Side-chain swaps in a nanobody against a DUF6188 family protein

The binder covers a surface of strands and adjoining loops on a DUF6188 family protein from Intrasporangium, where aromatic and aliphatic side chains lie among acidic and polar ones. All structures and binding outcomes here are computed, with no affinity measurements behind them.

Target sequence: MIPSLSDKVLEIAKLDFALMLWTEDNWQITLAGDAVIRRPDHVAERVDTTAQEDQPPESVRALIGRKITGLSVSDRGDLTLSLDDIVIECPVGVDYESWQLNGPRGEIIVCGPGGRLTEWGPRRD

Starting nanobody: QVQLVESGGGLVQPGGSLRLSCAASGFDFSYYQLGWFRQDPGKEREFVAALLPNGDTTAYADSVKGRFTISRDNAKNTLYLQMNNPKPEDTAVYYCARPVMLLSAASRSRRNYWGQGTQVTVSS

Structure prediction before any mutation:
């Protein structure tokens, strides 16, 4: 099952051949597909997930400190992450994995090509 | 600059044990998943095991569950694969990796970091 992650706060955002996001309570969201950030009063901003940048673009840095208000996955495997009025979309790819979620209790969800999900965890205790 | 250097490969008898090491540098261990993949000649690299930064989170291919253990020493920036009770079908070149995605060796391969590989041979 896809966790909602609602009320969790993003602590870290990195661009290192993926958009890598971390919550204060050790959830990690990794977006390696064609991710797009939509913010009020901005044109849609594509994240170059093939890039590695020590200082990520302002659109990525603006995510730090924001609270997650929703996380959903379409029937096709497209991921949508909501941070109040900021929306991040990561569509499913056909050739490679597009996104991954990891949680502090051993939760792992990997979205493979065509939207096929592979899951491990959580740990029982 | 990211570097991954494997060691510890060699010949092992079935039922014995062998420990592979991977010295990592050039990145903060605390933010990245690390893993072991292996490759038979003429085949693609296959997932063996991974260690995620979220607590004590590990994942194993079904073929090695209960026999192999992945671990790390953060003070030494070193990843380990303990191979217990190896079988002849475990013979392969083993690669340490920092993959972008957990499962795919063929994921946009130029975005993954790999070591040079270390040969493990399980005698029959």
């Amino acid at each position: 099952m896809i966790p909602s992650l609602s009320d969790k706060v993003l602590e870290i955002a990195k661009l290192d051949f993926a958009l890598m996001l971390w919550t204060e309570d050790n959830w990690q969201i990794t977006l390696a597909g064609d991710a797009v950030i939509r913010r009020p009063d901005h044109v849609a901003e594509r994240v170059d997930t093939t890039a590695q940048e020590d200082q990520p673009p302002e659109s990525v840095r603006a995510l730090i400190g924001r609270k997650i208000t929703g996380l959903s996955v379409s029937d096709r495997g497209d991921l949508t992450l909501s941070l109040d009025d900021i929306v991040i979309e990561c569509p499913v790819g056909v050739d490679y994995e597009s996104w991954q979620l990891n949680g502090p209790r051993g939760e792992i969800i990997v979205c493979g090509p065509g939207g096929r999900l592979t899951e491990w965890g959580p740990r029982r205790d | 600059q990211v570097q991954l250097v494997e060691s510890g490969g060699g010949l092992v008898q079935p039922g014995g044990s062998l420990r592979l090491s991977c010295a990592a540098s050039g990145f903060d261990f605390s933010y990245y998943q690390l893993g072991w993949f292996r490759q038979d000649p003429g085949k693609e690299r296959e997932f063996v095991a991974a260690l995620l930064p979220n607590g004590d989170t590990t994942a194993y291919a079904d073929s090695v569950k209960g026999r192999f253990t992945i671990s790390r020493d953060n003070a030494k920036n070193t990843l380990y694969l303990q191979m217990n009770n190896p079988k002849p079908e475990d013979t392969a070149v083993y690669y340490c990796a920092r993959p972008v995605m957990l499962l795919s060796a063929a994921s946009r391969s130029r975005r993954n970091y790999w070591g040079q590989g270390t040969q493990v041979t399980v005698s029959s």

Numbering is sequential along each chain rather than by an antibody scheme. Every swap is in the binder, and each mutant is compared with the baseline, the best design up to that point.

(1) Q33L/R111K. In CDR1, Q33 hydrogen-bonds to target Q100; in CDR3, R111 rests on target F17 and bonds to the target's A32 backbone. With these swaps, the complex is predicted to be less stable. K111 still meets F17, but both hydrogen bonds disappear, and either loss could be responsible.

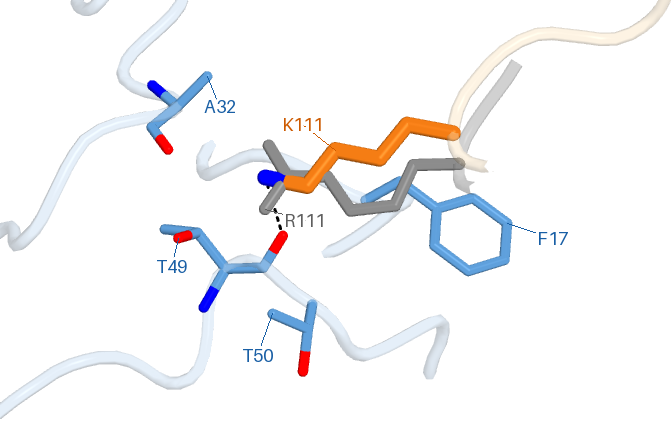
R111K near target F17, A32, T49 and T50, with the old side chain gray, the new one orange and target residues blue. The close-ups each come from a single predicted structure, whose polar contacts are dashed; the text goes by what most predictions agree on, which may be fewer bonds.

(2) Y32I. This CDR1 tyrosine lies against target D16 and M20 and hydrogen-bonds to D16. The computed verdict is that the swap destabilizes binding. Isoleucine only grazes D16, probably because it lacks the ring's reach.

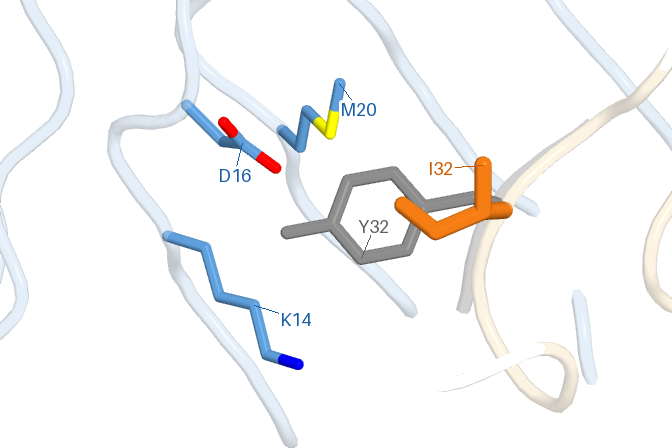
Y32I with target K14, D16 and M20.

(3) Y31L/T57V. Y31 in CDR1 covers target I12, K14 and W22; T57 in CDR2 touches target G106 and I108 and bonds to R123. The modelled binder is about as potent as the baseline, which is retained. L31 keeps I12 and W22 and adds a backbone bond to W22, while V57 keeps only G106. Neither hydroxyl seems essential, although opposing effects could cancel.

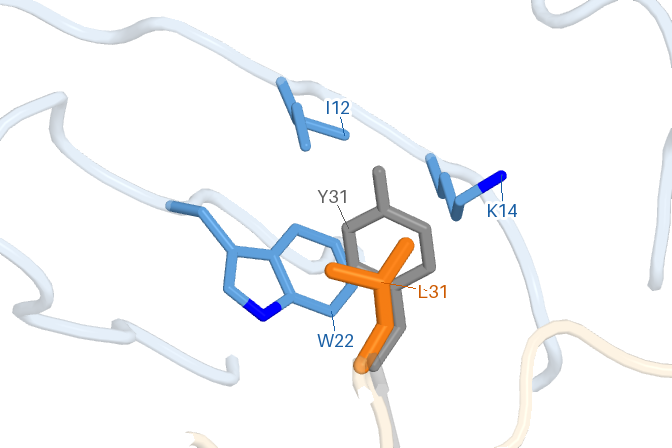
Y31L with target I12, K14 and W22.

(4) Y32F/R98Y. Y32 hydrogen-bonds to target D16, and R98 in CDR3 forms a salt bridge with the same aspartate. Predicted binding is far weaker than in the baseline. No reliable pose emerges, plausibly because D16 loses both polar partners at once.

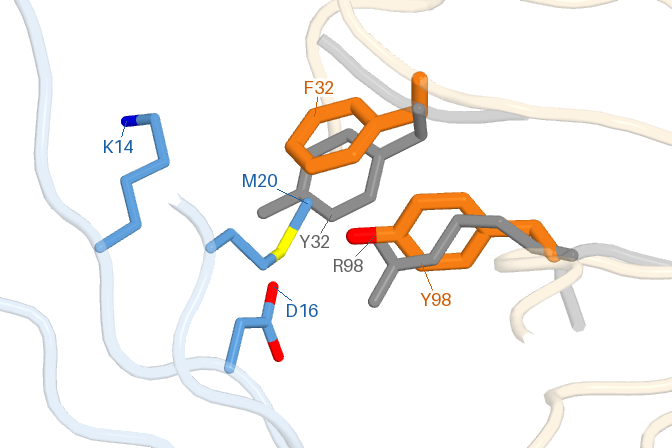
Y32F/R98Y laid onto the earlier design's pose, with target K14, D16 and M20.

(5) P53R/N54E. In CDR2, P53 skims target W22 and Q28, and N54 bonds to the backbone of target N26. The mutant is expected to form a less stable complex. R53 reaches W22, but E54 loses the bond. Giving up either the amide's hydrogen-bond donor or proline's rigidity may be the cost.

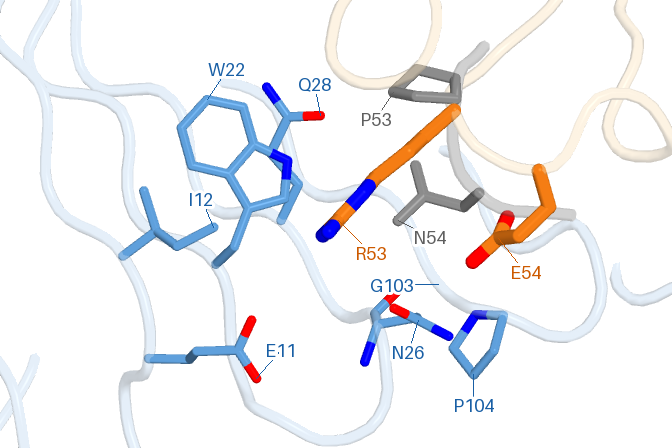
P53R/N54E with target W22, N26, Q28 and P104.

(6) L52F. This CDR2 leucine sits against target N102 and I108. The swap is predicted to destabilize binding. Phenylalanine meets the same residues, so the contacts alone do not explain the result; the ring may be too bulky.

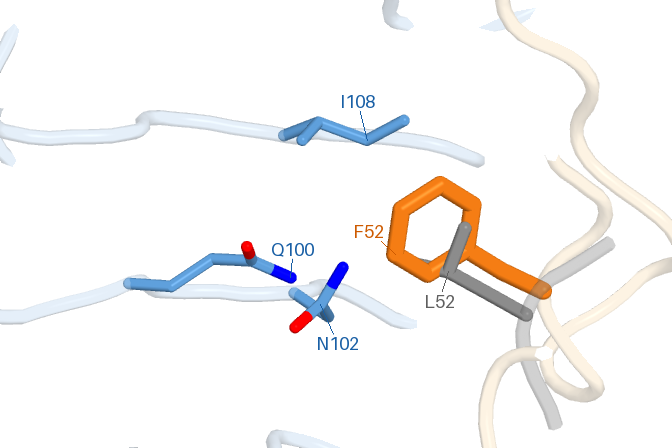
L52F with target Q100, N102 and I108.

(7) D56L/R108L. D56 in CDR2 is only just in contact with target R123, and R108 in CDR3 leans on target Y96. Together the swaps make the binder more potent in the model, and both enter the baseline. L108 stays on Y96, and L56 brushes target P104 and R105. Binder N54 switches its bond to the P104 backbone, and binder Y32 trades D16 for W22. Leucine may suit the aromatic Y96, but neither swap is tested alone.

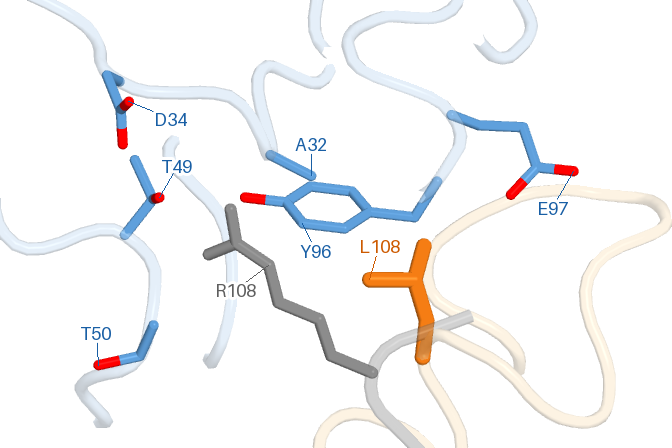
R108L with target T49, T50, Y96 and E97.

(8) Q33A/M101F. Q33 now bonds to target Q100 and N102, while M101 in CDR3 nestles among target T30, A32, E97, W99 and Q100. The computed association is much weaker than the baseline's. A33 has no lasting contact, and F101 exchanges T30 for S98. The lost amide bonds, a rigid ring replacing flexible methionine, or both may account for this.

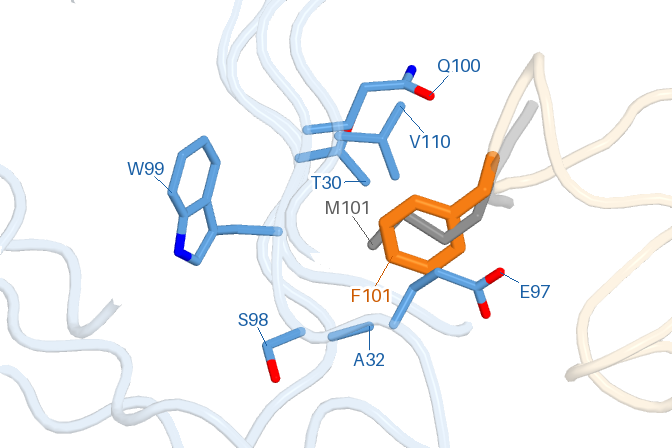
M101F with target T30, A32, E97, S98, W99 and Q100.

(9) L52F/L108R. L52 touches target N102, G106 and I108, and L108 touches target Y96. Given these swaps, the complex should be far less stable, according to the prediction. F52 retains only N102, while R108 still meets Y96. Phenylalanine again appears to fit poorly, and restoring arginine may add to the penalty.

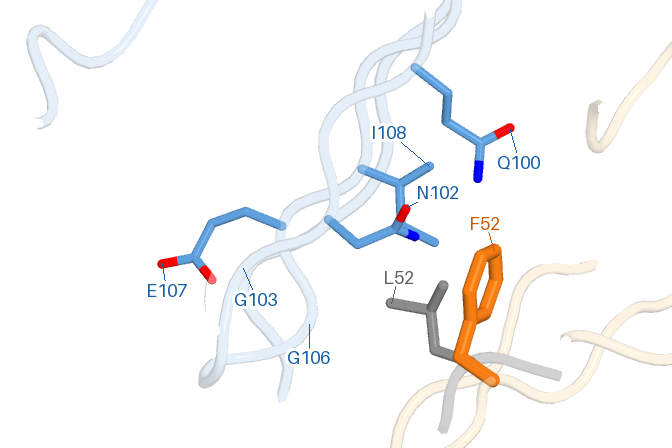
L52F with target N102, G106 and I108.

(10) Y32W/L56I. Y32 rests on target W22, and L56 lies at the fringe of target P104 and R105. The pair is computed to be strongly destabilizing. W32 spreads over D16, M20 and W22, I56 moves to target R123, and binder T57 loses its bond to the target's G106 backbone. The new shapes may displace their neighbors despite the wider contact.

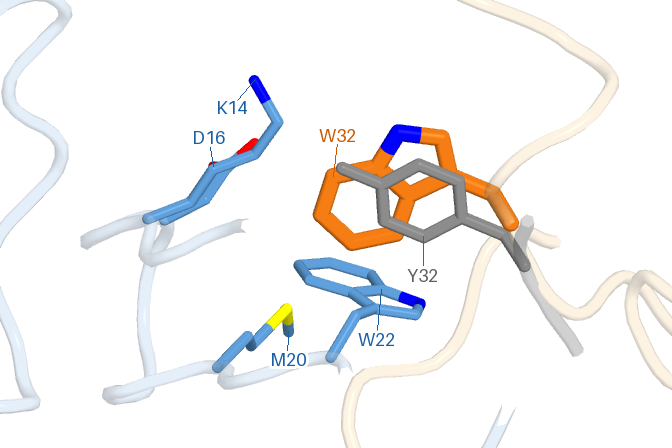
Y32W with target D16, M20 and W22.

(11) N54R. N54 hydrogen-bonds to the backbone of target P104. Arginine is predicted to leave the binder less potent. It lies against target N26 without replacing the bond. As with glutamate earlier, a long charged side chain seems a poor substitute for the short amide.

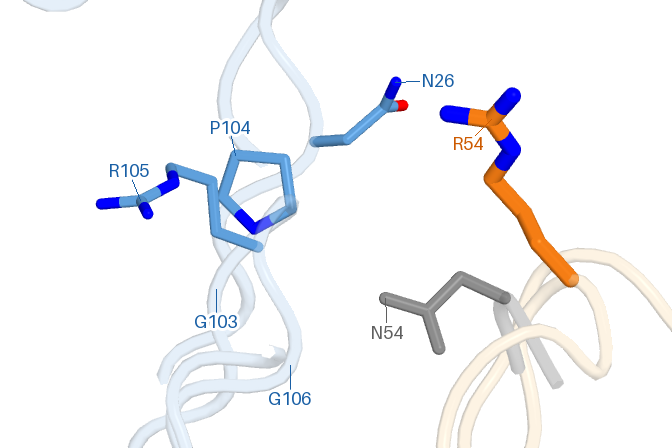
N54R with target N26, P104 and R105.

(12) R111W. R111 bonds to the backbones of target F17, A32 and T49, bonds to Y96 and touches T50. Binding in this mutant is modelled as far weaker than in the baseline. The binder cannot be placed with confidence, probably because a stiff indole cannot reproduce arginine's spread of hydrogen-bond donors.

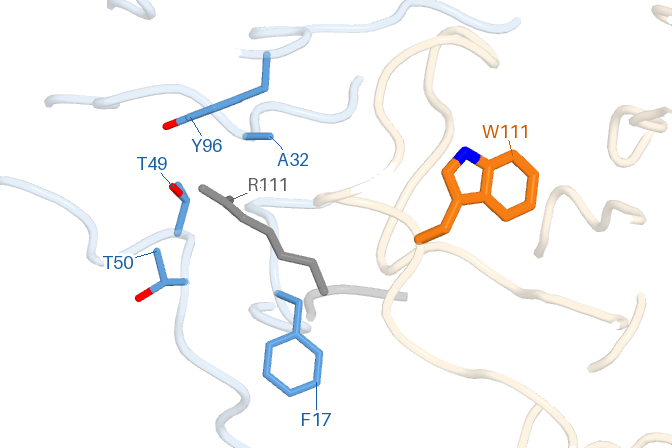
R111W laid onto the earlier design's pose, with target F17, A32, T49, T50 and Y96.

(13) S104T/R111T. S104 in CDR3 bonds to target E97, and R111 holds the site around target F17 and T49. The predicted complex is much less stable. The pose shifts, with T104 still bonded to E97 but T111 lacking any consistent partner. Threonine is likely too short to replace arginine, though the swaps are not separated.

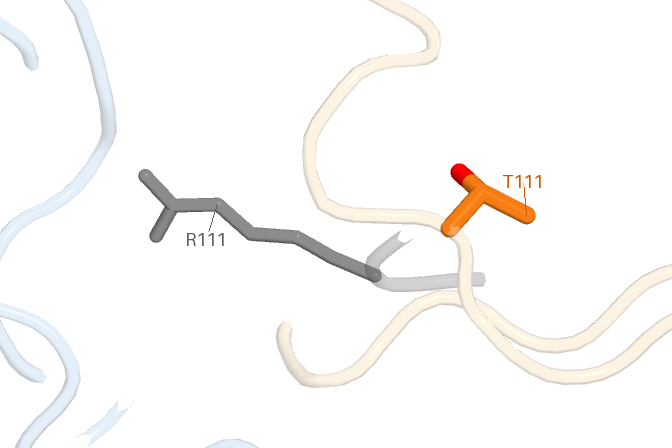
R111T with the old binder laid onto the new pose and no target residue close enough to be drawn.

(14) R111Y/Y113N. Near R111 and its backbone bonds, Y113 in CDR3 covers target D16 and F17 and bonds to D16. The computed verdict is a large destabilization. Y111 touches F17 and target T50 without hydrogen bonds, and N113 falls out of contact. The pair probably loosens both anchors on the target's D16–F17 loop.

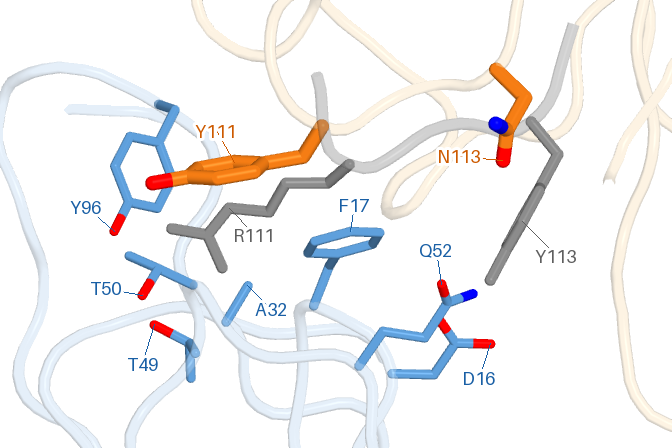
R111Y/Y113N with target D16, F17, A32, T49, T50 and Y96.

(15) L52V. L52 contacts target N102, G106 and I108. Valine is expected to make the binder more potent, and it joins the baseline. It keeps N102 and I108, while binder N54 returns to the N26 backbone and binder G55 gains a backbone bond to target R123. Together with the phenylalanine mutants, this suggests that less bulk lets CDR2 settle better.

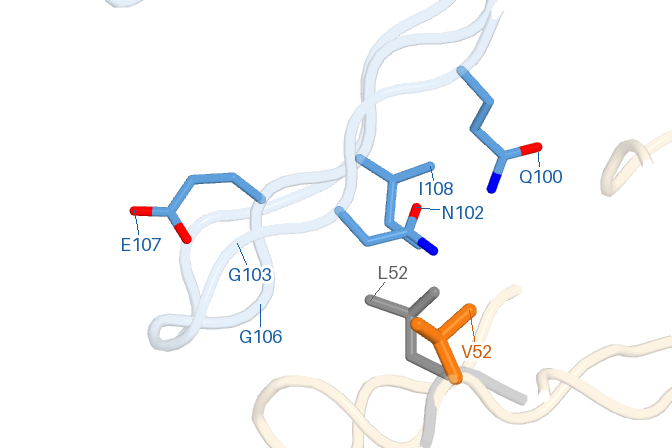
L52V with target N102, G106 and I108.

(16) R98T/M101R. R98 pairs with target D16, and M101 occupies the site beside target W99. Predicted binding is much weaker than in the baseline. No dependable pose is found. Removing the salt bridge and placing a charge where methionine packs could each be costly.

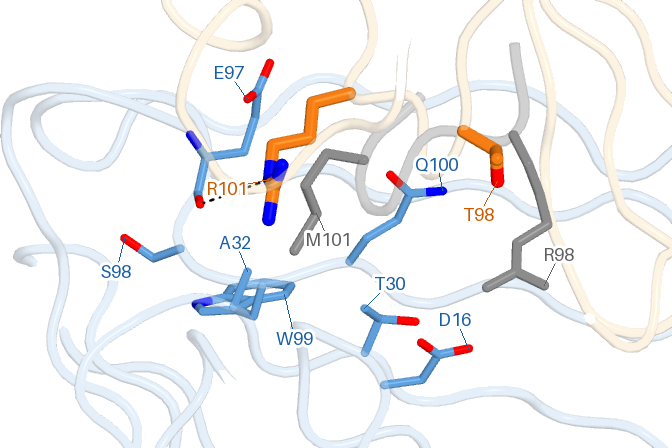
R98T/M101R with target D16, T30, A32, E97, W99 and Q100.

(17) Q33S/R111M. Q33 bonds to target Q100, and R111 to the backbones of target F17, A32 and T49. With both swaps, the modelled complex is far less stable. S33 merely grazes target N102, and M111 finds no stable contact. Serine probably lacks the reach, while methionine offers length without hydrogen-bond donors.

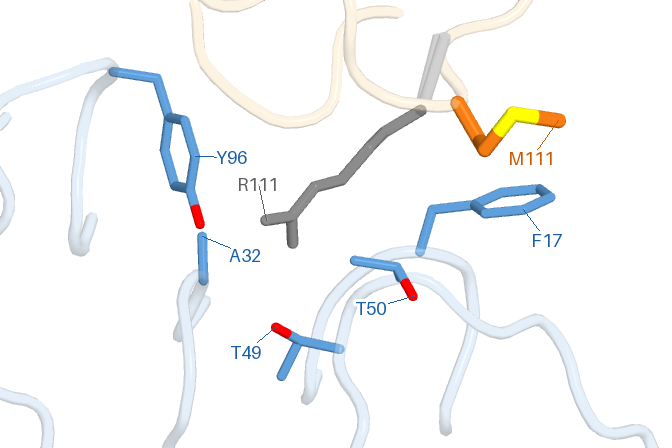
R111M with target F17, A32, T49, T50 and Y96.

(18) Y31R/L102F. Y31 lies on target I12 and W22; L102 in CDR3 lies on target I108 and W120, with a backbone bond to Q100. The pair is predicted to stabilize binding and becomes the baseline. Both new residues preserve these contacts, while binder L56 settles on target R105, T57 reaches W120 and N54 bonds to P104 again. Arginine against W22 and phenylalanine against W120 could each interact favorably with tryptophan, but their contributions are not isolated.

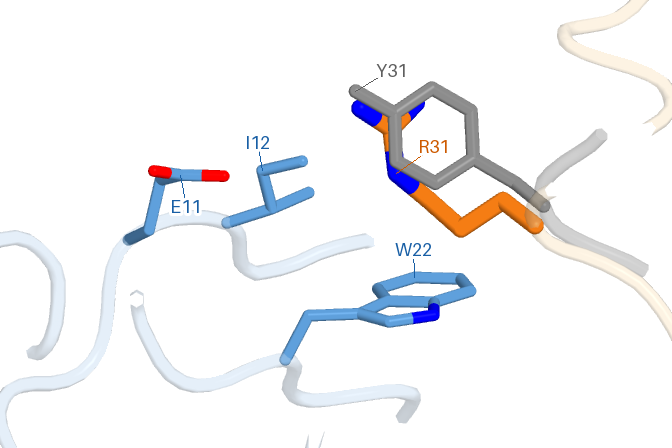
Y31R with target E11, I12 and W22.

The best design overall carries Y31R/L52V/D56L/L102F/R108L. It is predicted to bind far better than the starting nanobody, and its interface is modelled with confidence.

Final nanobody: QVQLVESGGGLVQPGGSLRLSCAASGFDFSRYQLGWFRQDPGKEREFVAALVPNGLTTAYADSVKGRFTISRDNAKNTLYLQMNNPKPEDTAVYYCARPVMFLSAASLSRRNYWGQGTQVTVSS

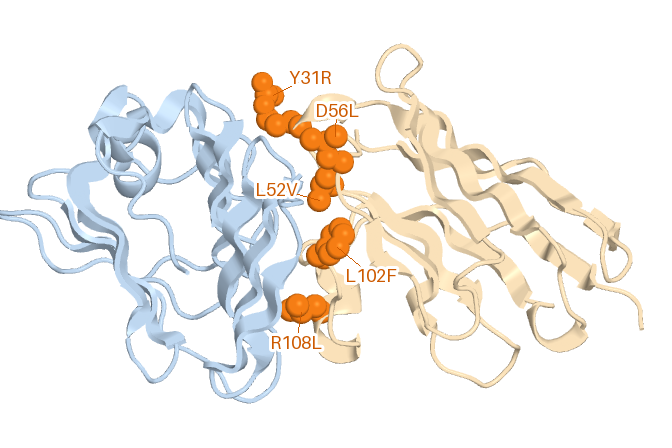
The whole final complex, with the target pale blue, the binder pale orange and side chains that differ from the start as orange spheres.

The predictions favor a binder that keeps its polar anchors. The clearest is R111, which bonds to the backbones of target F17, A32 and T49; every mutant replacing it fares worse. R98 and Y113 at target D16, Q33 at target Q100 and M101 beside target W99 also appear worth keeping, although they are only changed in pairs. Binder position 32 does best as tyrosine, and position 54 as asparagine, whose short amide reaches the target backbone.

Around these anchors, the models favor nonpolar side chains of suitable size: a small valine at binder position 52 against target I108, phenylalanine at 102 against I108 and W120, and leucines at 56 and 108 against R105 and Y96. Position 31, over target I12 and W22, accepts tyrosine, leucine or arginine. Apart from valine, support for these substitutions comes from paired swaps. The changes to avoid are a ring at 52, a long charged residue at 54, and any that strip hydrogen-bond donors from 111 or the positive charge from 98.